# Tuning an antibody Fv against the antitoxin HipB

The starting design was an antibody Fv modelled against the antitoxin HipB from Gammaproteobacteria, with loops from both chains resting on a patch of helices and adjoining loops. Every structure and binding effect described here is a computed prediction, however plausible, and none was measured.

Target sequence: MVITTAKMLSHVIREFRYQGDLSQTDVAKLSGTTQARISAFENEPERTKLETLFKILAGLELELIVQPRKKSSDTARSIKEPTATYDDDEAW

Starting design: VH: EVQLVQSGAEVKKPGSSVKVSCKASGYTFTSYLISWVRQAPGQGLEWMGEIEPSSGTAYYAQKFQGRVTITADESTSTAYMELSSLRSEDTAVYYCARSQTYLALIIRFWGQGTLVTVSS VL: NFMLTQPHSVSESPGKTVTISCTRSSGNIGSDNVQWYQQRPGSAPTTVILRNILRMSGVPDRFSGSIDSSSNSASLTISGLKTEDEADYYCQSSDRSRYYAVFGGGTKLTVL

Structure prediction before any mutation:
Amino acid sequence: MVITTAKMLSHVIREFRYQGDLSQTDVAKLSGTTQARISAFENEPERTKLETLFKILAGLELELIVQPRKKSSDTARSIKEPTATYDDDEAW
Amino acid sequence: EVQLVQSGAEVKKPGSSVKVSCKASGYTFTSYLISWVRQAPGQGLEWMGEIEPSSGTAYYAQKFQGRVTITADESTSTAYMELSSLRSEDTAVYYCARSQTYLALIIRFWGQGTLVTVSS
Amino acid sequence: NFMLTQPHSVSESPGKTVTISCTRSSGNIGSDNVQWYQQRPGSAPTTVILRNILRMSGVPDRFSGSIDSSSNSASLTISGLKTEDEADYYCQSSDRSRYYAVFGGGTKLTVL
């Protein structure tokens, strides 16, 4: 998934927290911060210091990859017919 | 509720193969990995390998490379472990277990186990 | 590759505290997460500690996990021991460079 806003980032990171079955308090323990700062990040990410963001990322064992934006990367998801046709090398 | 339900106990002869199934429920099957761990009678836990169901990519412990095949069927939410060229020392309880995709090799949930007995 | 070494057995009286060690043979204990599993006789393992310190839901808070860089080890500490705590305990970590799960040999806890 391509992330272009603080709000998208907070939602994606929250999904990793849910996927790990972690409470905000758990993430705070892993990140060396407070539950209140985790809550503030999830609710108002644009006000979170980068230092706090990287503590959260480290505690969840996540990393950021910065790369050039692709033109038209916002193209609507390719809508494939339900047949799920694909062209992989099934022979090998 | 996350559940991993394994196929029943099996008795096999040396040189044959066994295929154990692990049906997952209570979560999105492709969002997590499935590991296989065995335990010989009176012995400890031994990791055999793991599969990423979304890609079908499997990883194997070197000890079992060439004898074990781990597969997943996304349509039935079921993982399989097949062990070939069975020997008496392969007698063990075989567990499937769910691990996390972004934190691989961290096991959260275990199946009930499948006893495989290899005897002549 | 590294190994995880646990004592073969430990014992202690009800109400007391026990610590089960898990020593890593090479590399840094803090480089890879340590999990702890409990296995009662005749049962499948259950996960009690994830990621060095986090208790699974439903695990009593008298169970705690820690790591110590100076001894290159992880520890499971059980306070207020109860007879129901009698089980085999396994630590587990990973060698992410080789994508390989490593289990300790297991520790039999007896509650006398």
């Amino acid at each position: 998934m391509v992330i272009t806003t603080a709000k998208m980032l907070s939602h994606v990171i929250r999904e990793f927290r849910y996927q790990g079955d972690l409470s905000q308090t758990d993430v705070a323990k892993l990140s060396g911060t407070t539950q209140a700062r985790i809550s503030a990040f999830e609710n108002e990410p644009e006000r979170t210091k980068l230092e706090t963001l990287f503590k959260i990322l480290a505690g969840l064992e996540l990393e950021l990859i910065v790369q050039p934006r692709k033109k038209s990367s916002d193209t609507a998801r390719s809508i494939k017919e339900p047949t799920a046709t694909y062209d992989d090398d099934e022979a090998w | 509720e996350v559940q991993l339900v394994q196929s029943g106990a099996e008795v096999k002869k040396p040189g044959s193969s066994v295929k154990v199934s692990c049906k997952a429920s209570g979560y999105t099957f492709t969002s997590y990995l499935i590991s296989w761990v065995r335990q010989a009678p009176g012995q400890g836990l031994e990791w055999m390998g793991e599969i990423e169901p979304s890609s079908g990519t499997a990883y194997y412990a070197q000890k079992f490379q060439g004898r074990v095949t781990i597969t997943a069927d996304e349509s039935t939410s079921t993982a399989y472990m097949e062990l070939s060229s069975l020997r008496s020392e392969d007698t063990a309880v075989y567990y499937c277990a769910r691990s996390q995709t972004y934190l691989a090799l961290i096991i959260r949930f275990w199946g009930q186990g499948t006893l495989v007995t290899v005897s002549s | 590759n590294f190994m995880l070494t646990q004592p073969h057995s430990v014992s202690e009286s009800p109400g007391k505290t026990v610590t089960i060690s898990c020593t890593r043979s090479s590399g840094n204990i803090g480089s890879d997460n340590v999990q702890w599993y409990q296995q009662r006789p005749g049962s499948a393992p259950t996960t009690v500690i994830l990621r060095n310190i986090l208790r699974m839901s439903g695990v009593p808070d008298r169970f705690s996990g820690s790591i110590d860089s100076s001894s290159n080890s992880a520890s499971l500490t059980i306070s207020g021991l109860k007879t129901e705590d009698e089980a085999d305990y396994y630590c587990q970590s990973s060698d992410r460079s080789r994508y390989y799960a490593v289990f300790g040999g297991g520790t039999k806890l007896t509650v006398l």

Residues are numbered sequentially along each chain, not by an antibody scheme. Binder residues are labelled heavy or light.

On the heavy side, R98 and R108 formed salt bridges with target D21. Heavy Y32 lay against target Q19, heavy Y102 against target F16 and L62, and heavy L103 against target E61. Light N33, R51 and R96 also converged on target E61, while light L54 covered target D26 and L30, and light R55 sat near the like charge of target K29. Each trial altered the best design so far, called the template.

## The light chain around target E61

Trial 1 made the substitution light R51->S, and the variant ranked lower than the template. This CDR-L2 arginine had leaned on target L30, hydrogen bonded to the backbone of target G59 and formed a salt bridge with target E61. The variant could not be placed reliably, but serine is probably too short to span those residues, and it has no charge.

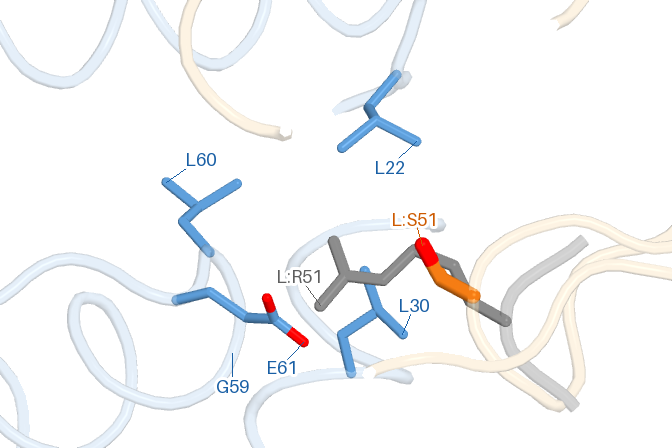
Light R51->S near target L30, G59 and E61, with the old side chain in gray, the new one in orange and target residues in blue. These views use one predicted model apiece and draw its polar contacts as dashes; a bond that most other predictions lack is treated as absent in the text.

In trial 2, light R51->Y underperformed in silico. Tyrosine offers bulk and a hydroxyl, but no positive charge to pair with target E61. Its pose was also uncertain, so it is only an inference that size could not replace arginine's flexible reach and charged tip.

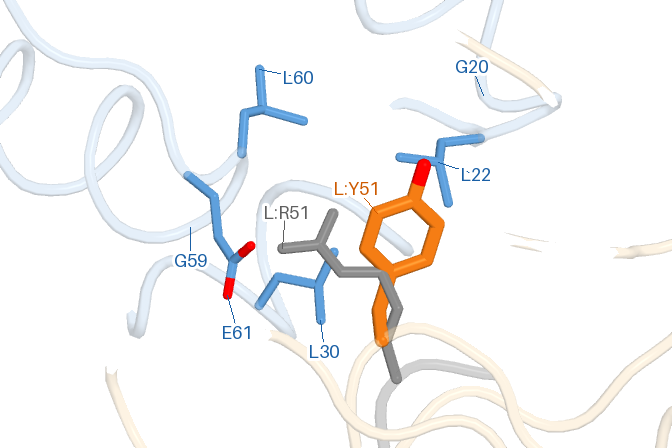
Light R51->Y, shown with target L22, L30, G59, L60 and E61.

Light N33->V, in trial 3, ranked about level with the template, which was kept. The CDR-L1 asparagine had hydrogen bonded to target E61, whereas valine simply rested against it. Elsewhere, light I53 came into contact with target K29. Either the hydrogen bond was worth little or the new packing made up for it.

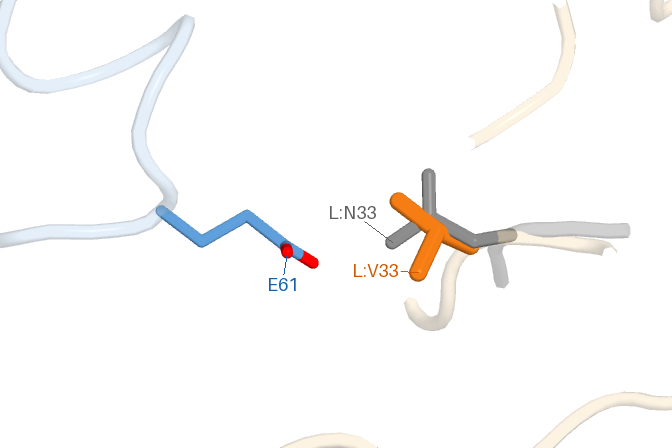
Light N33->V beside target E61.

## Near the acidic residues, target D21 and E61

Trial 4 tested heavy Y32->H, and the predicted effect was neutral. The CDR-H1 tyrosine had packed against target Q19, while histidine hydrogen bonded to that residue's backbone and to target D21. Polar groups must give up bonds to water to make such contacts, which may explain why they brought no net gain. The template kept its tyrosine.

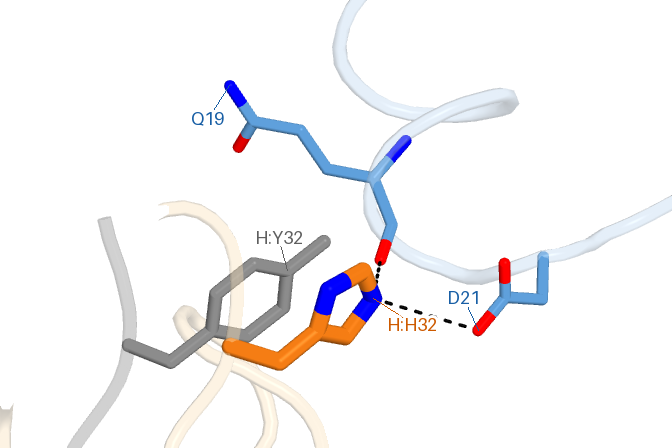
Heavy Y32->H with target Q19 and D21.

With light N33->D, trial 5 came out roughly even in the prediction and was not carried forward. The hydrogen bond to target E61 gave way to a close approach between negative charges, and light I53 again met target K29. Like charges would normally be a liability, so this result and the valine one suggested a forgiving position.

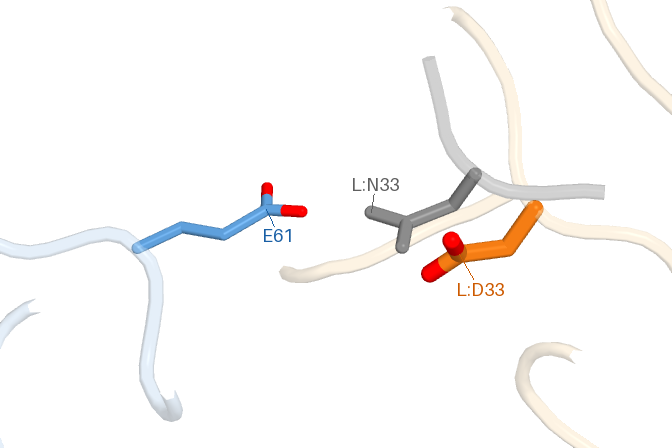
Light N33->D next to target E61.

Heavy L103->I left the ranking essentially unchanged in trial 6, and leucine stayed. This CDR-H3 residue had lain against target E61. Isoleucine has the same size and a similar hydrophobic character, so it might serve equally well, but the modelled pose was too uncertain to show that.

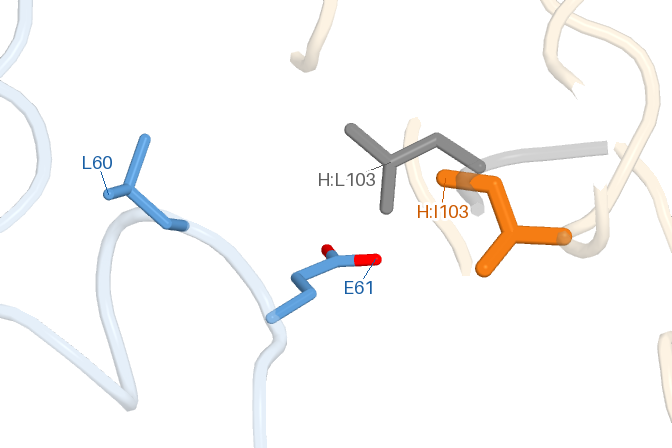
Heavy L103->I laid onto the template's pose, with target L60 and E61.

## The light chain from target L30 to E61

Trial 7 introduced light L54->K, giving a variant expected to be a weaker binder. The CDR-L2 leucine had packed against target D26 and L30 on a helix. Lysine could in principle pair with the aspartate, but no dependable pose emerged to support that. A plausible cost was the loss of nonpolar cover over target L30.

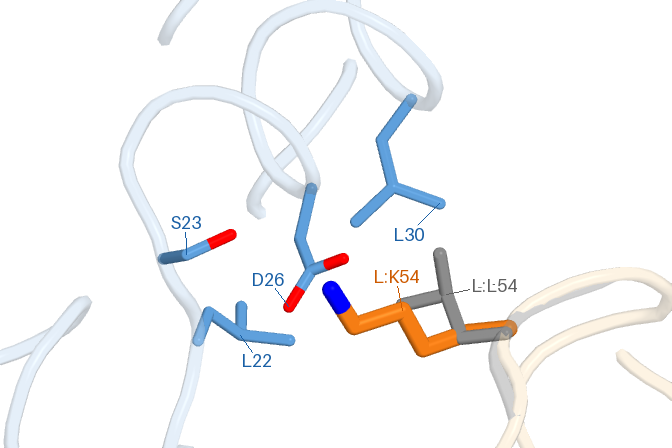
Light L54->K laid onto the template's pose, near target L22, S23, D26 and L30.

In trial 8, light R51->N came out behind in the prediction. Asparagine can donate hydrogen bonds, but it is neutral and much shorter than arginine, and its placement was unresolved. With serine, tyrosine and asparagine all ranking lower, the likely requirement was length and positive charge together, linking target L30, G59 and E61.

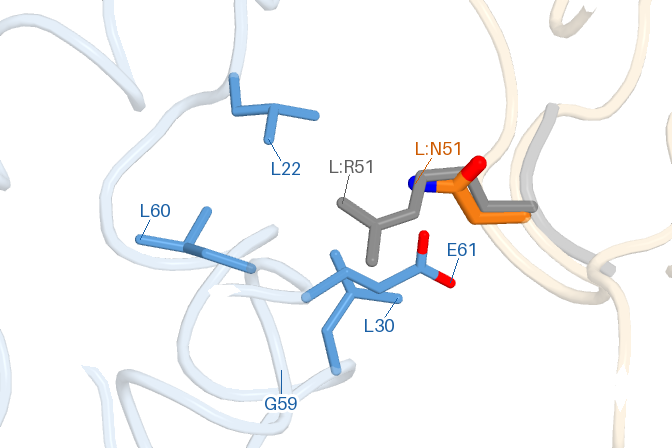
Light R51->N among target L22, L30, G59, L60 and E61.

For light L54->H, trial 9, the predicted effect was negative. No trustworthy geometry showed what became of the contacts with target D26 and L30. Histidine and lysine are both more polar than leucine and differently shaped, so both results fit a preference for a hydrophobic, aliphatic side chain here.

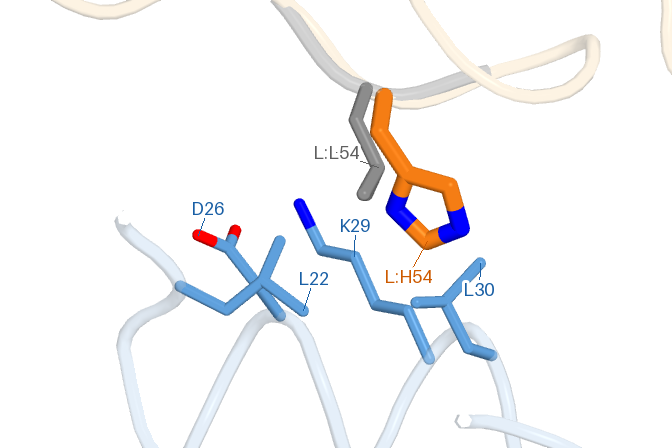
Light L54->H laid onto the template's pose, with target L22, D26, K29 and L30.

Trial 10, light R96->Q, ranked about the same as the template and was not adopted. The CDR-L3 arginine's salt bridge with target E61 disappeared, glutamine made no lasting contact, and light I53 picked up packing against target K29. Light R51 and R96 had paired with the same glutamate, yet this bridge appeared dispensable. A salt bridge in a model is not necessarily an important one.

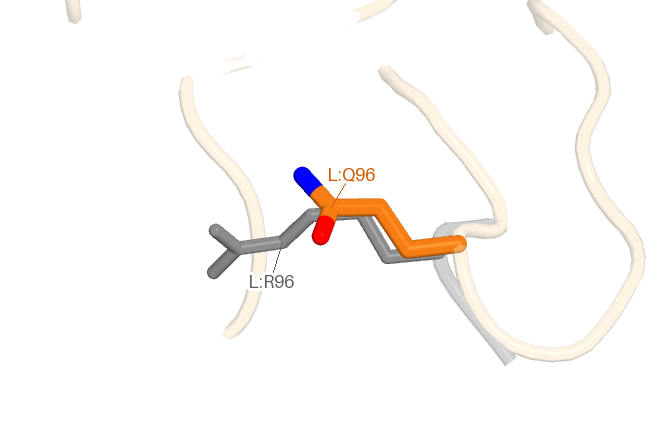
Light R96->Q, with the old binder laid onto the new pose and no target residue close enough to draw.

## CDR-H1 and CDR-H3

Heavy Y32->W made no appreciable difference to the prediction in trial 11, so the template stood. Tryptophan might preserve the tyrosine's packing against target Q19, although its position could not be established. Together with histidine, it suggested that aromatic rings of different sizes were tolerated.

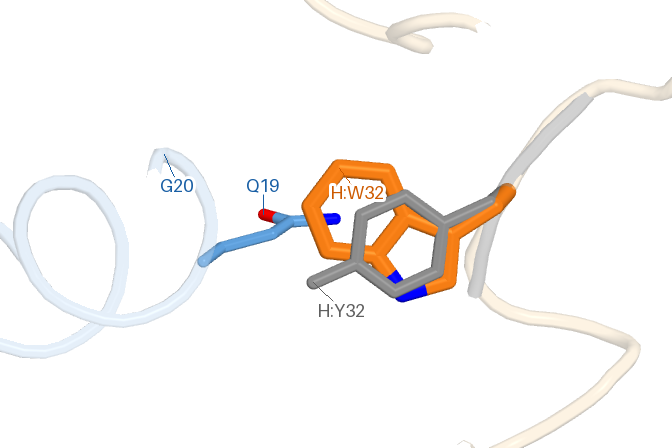
Heavy Y32->W laid onto the template's pose, beside target Q19 and G20.

In trial 12, heavy L33->M outperformed the template in silico and was carried forward. Neither leucine nor methionine touched the target consistently, so direct contacts did not explain the gain. The more flexible methionine may have changed how the heavy loops settled, but that is conjecture.

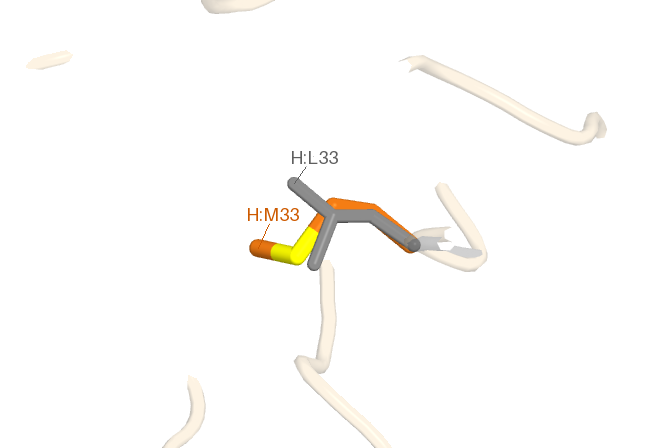
Heavy L33->M, with the old binder laid onto the new pose and no target residue within drawing range.

Trial 13 added heavy R108->L, and the variant ranked far higher, becoming the new template. The CDR-H3 arginine had formed a salt bridge with target D21, packed against it, and hydrogen bonded to the backbone of target G20 and D21. Leucine kept only the packing, and the pose shifted. Heavy Q100 gained a hydrogen bond to target D21. Heavy Y32, which in the preceding template had leaned on that aspartate, now lay against target Q19 and hydrogen bonded to the backbone of target Y18.

The smaller, neutral side chain probably let its neighbours settle into a better arrangement. With heavy R98 available to pair with target D21, the extra positive charge may have been redundant.

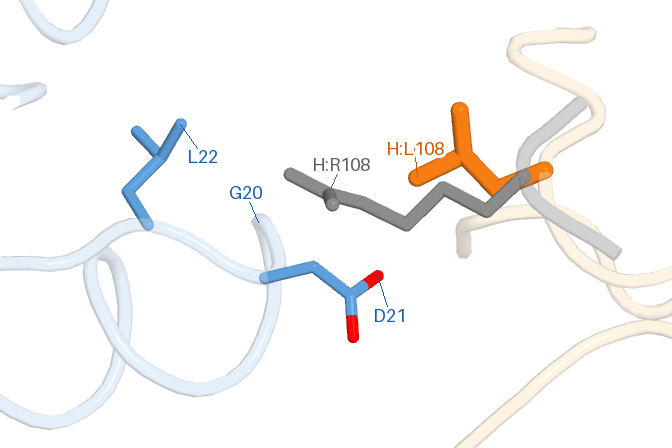
Heavy R108->L with target G20, D21 and L22.

Heavy Y32->N came out far behind in the prediction in trial 14, and tyrosine was retained. In this template, the tyrosine had bonded to the backbone of target Y18 while resting on target Q19. The variant had no reliable pose, but asparagine presumably lacked the reach and flat surface to do both. Histidine and tryptophan had been tested before the pose shifted, so their tolerance might not carry over to this template.

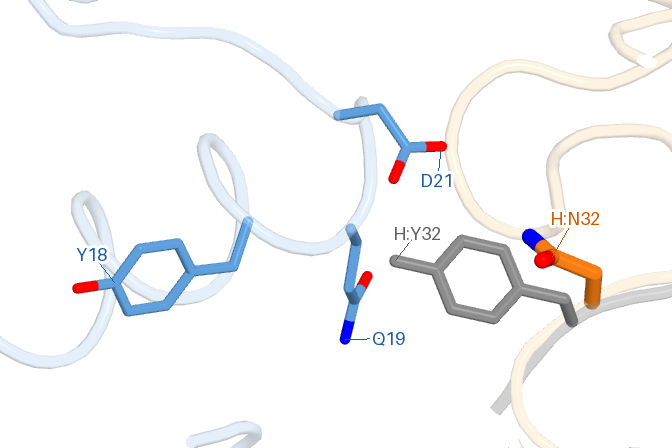
Heavy Y32->N near target Y18, Q19 and D21.

The predicted effect of heavy A104->R, in trial 15, was positive, and the substitution joined the template. Neither alanine nor arginine held a steady contact with the target. Elsewhere, light R51 lost some packing against target E61 while keeping its salt bridge, which did not account for the improvement. Longer-range attraction to the target's acidic residues or a change in CDR-H3 shape were possible causes.

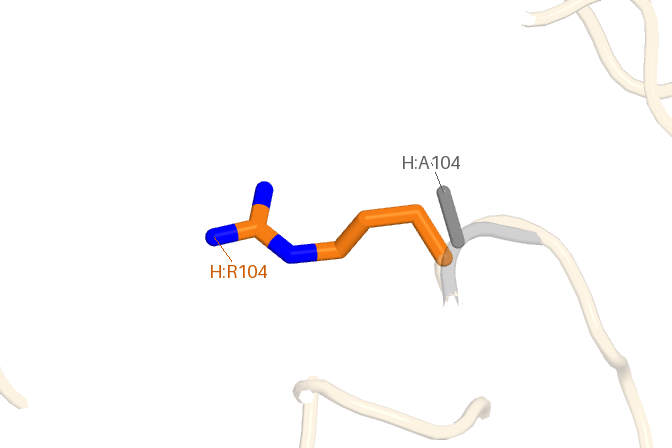
Heavy A104->R, with no target residue near enough to be shown.

## The whole interface

The best design overall carried heavy L33->M/R108->L/A104->R with an unchanged light chain. It ranked far higher than the start, and its interface was predicted with confidence.

Final design: VH: EVQLVQSGAEVKKPGSSVKVSCKASGYTFTSYMISWVRQAPGQGLEWMGEIEPSSGTAYYAQKFQGRVTITADESTSTAYMELSSLRSEDTAVYYCARSQTYLRLIILFWGQGTLVTVSS VL: NFMLTQPHSVSESPGKTVTISCTRSSGNIGSDNVQWYQQRPGSAPTTVILRNILRMSGVPDRFSGSIDSSSNSASLTISGLKTEDEADYYCQSSDRSRYYAVFGGGTKLTVL

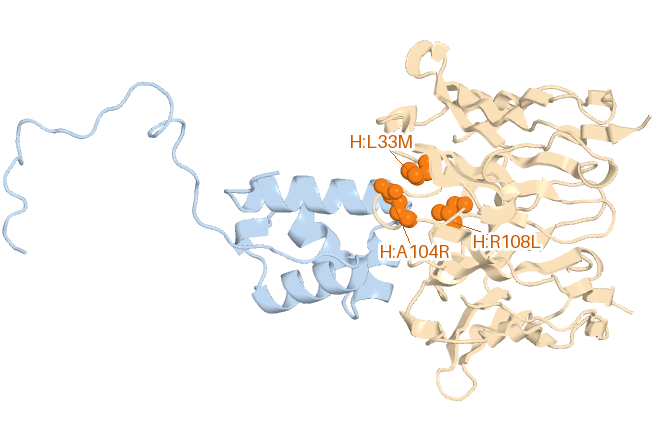
The final complex, with the target in pale blue, the binder in pale orange and heavy L33->M/R108->L/A104->R as orange spheres.

Around target Y18 to D21, the predictions favored an aromatic residue at heavy 32, with tyrosine the best supported. They preferred leucine to arginine at heavy 108, leaving heavy R98 to supply the salt bridge and heavy Q100 the hydrogen bonds to target G20 and D21. Heavy Y102 covered target F16, Q19 and L62 and bonded to the backbone of target L60. Heavy R98, Q100 and Y102 were never varied, so their importance rested on modelled contacts alone. Methionine at heavy 33 and arginine at heavy 104 were favored without steadily touching the target.

Around target L30 and E61, the predictions favored a long, positive arginine at light 51 and a hydrophobic leucine at light 54, while light 33, light 96 and heavy 103 tolerated the substitutions tried. They argued against neutral replacements at light 51, polar or charged ones at light 54, and a short, nonaromatic side chain such as asparagine at heavy 32.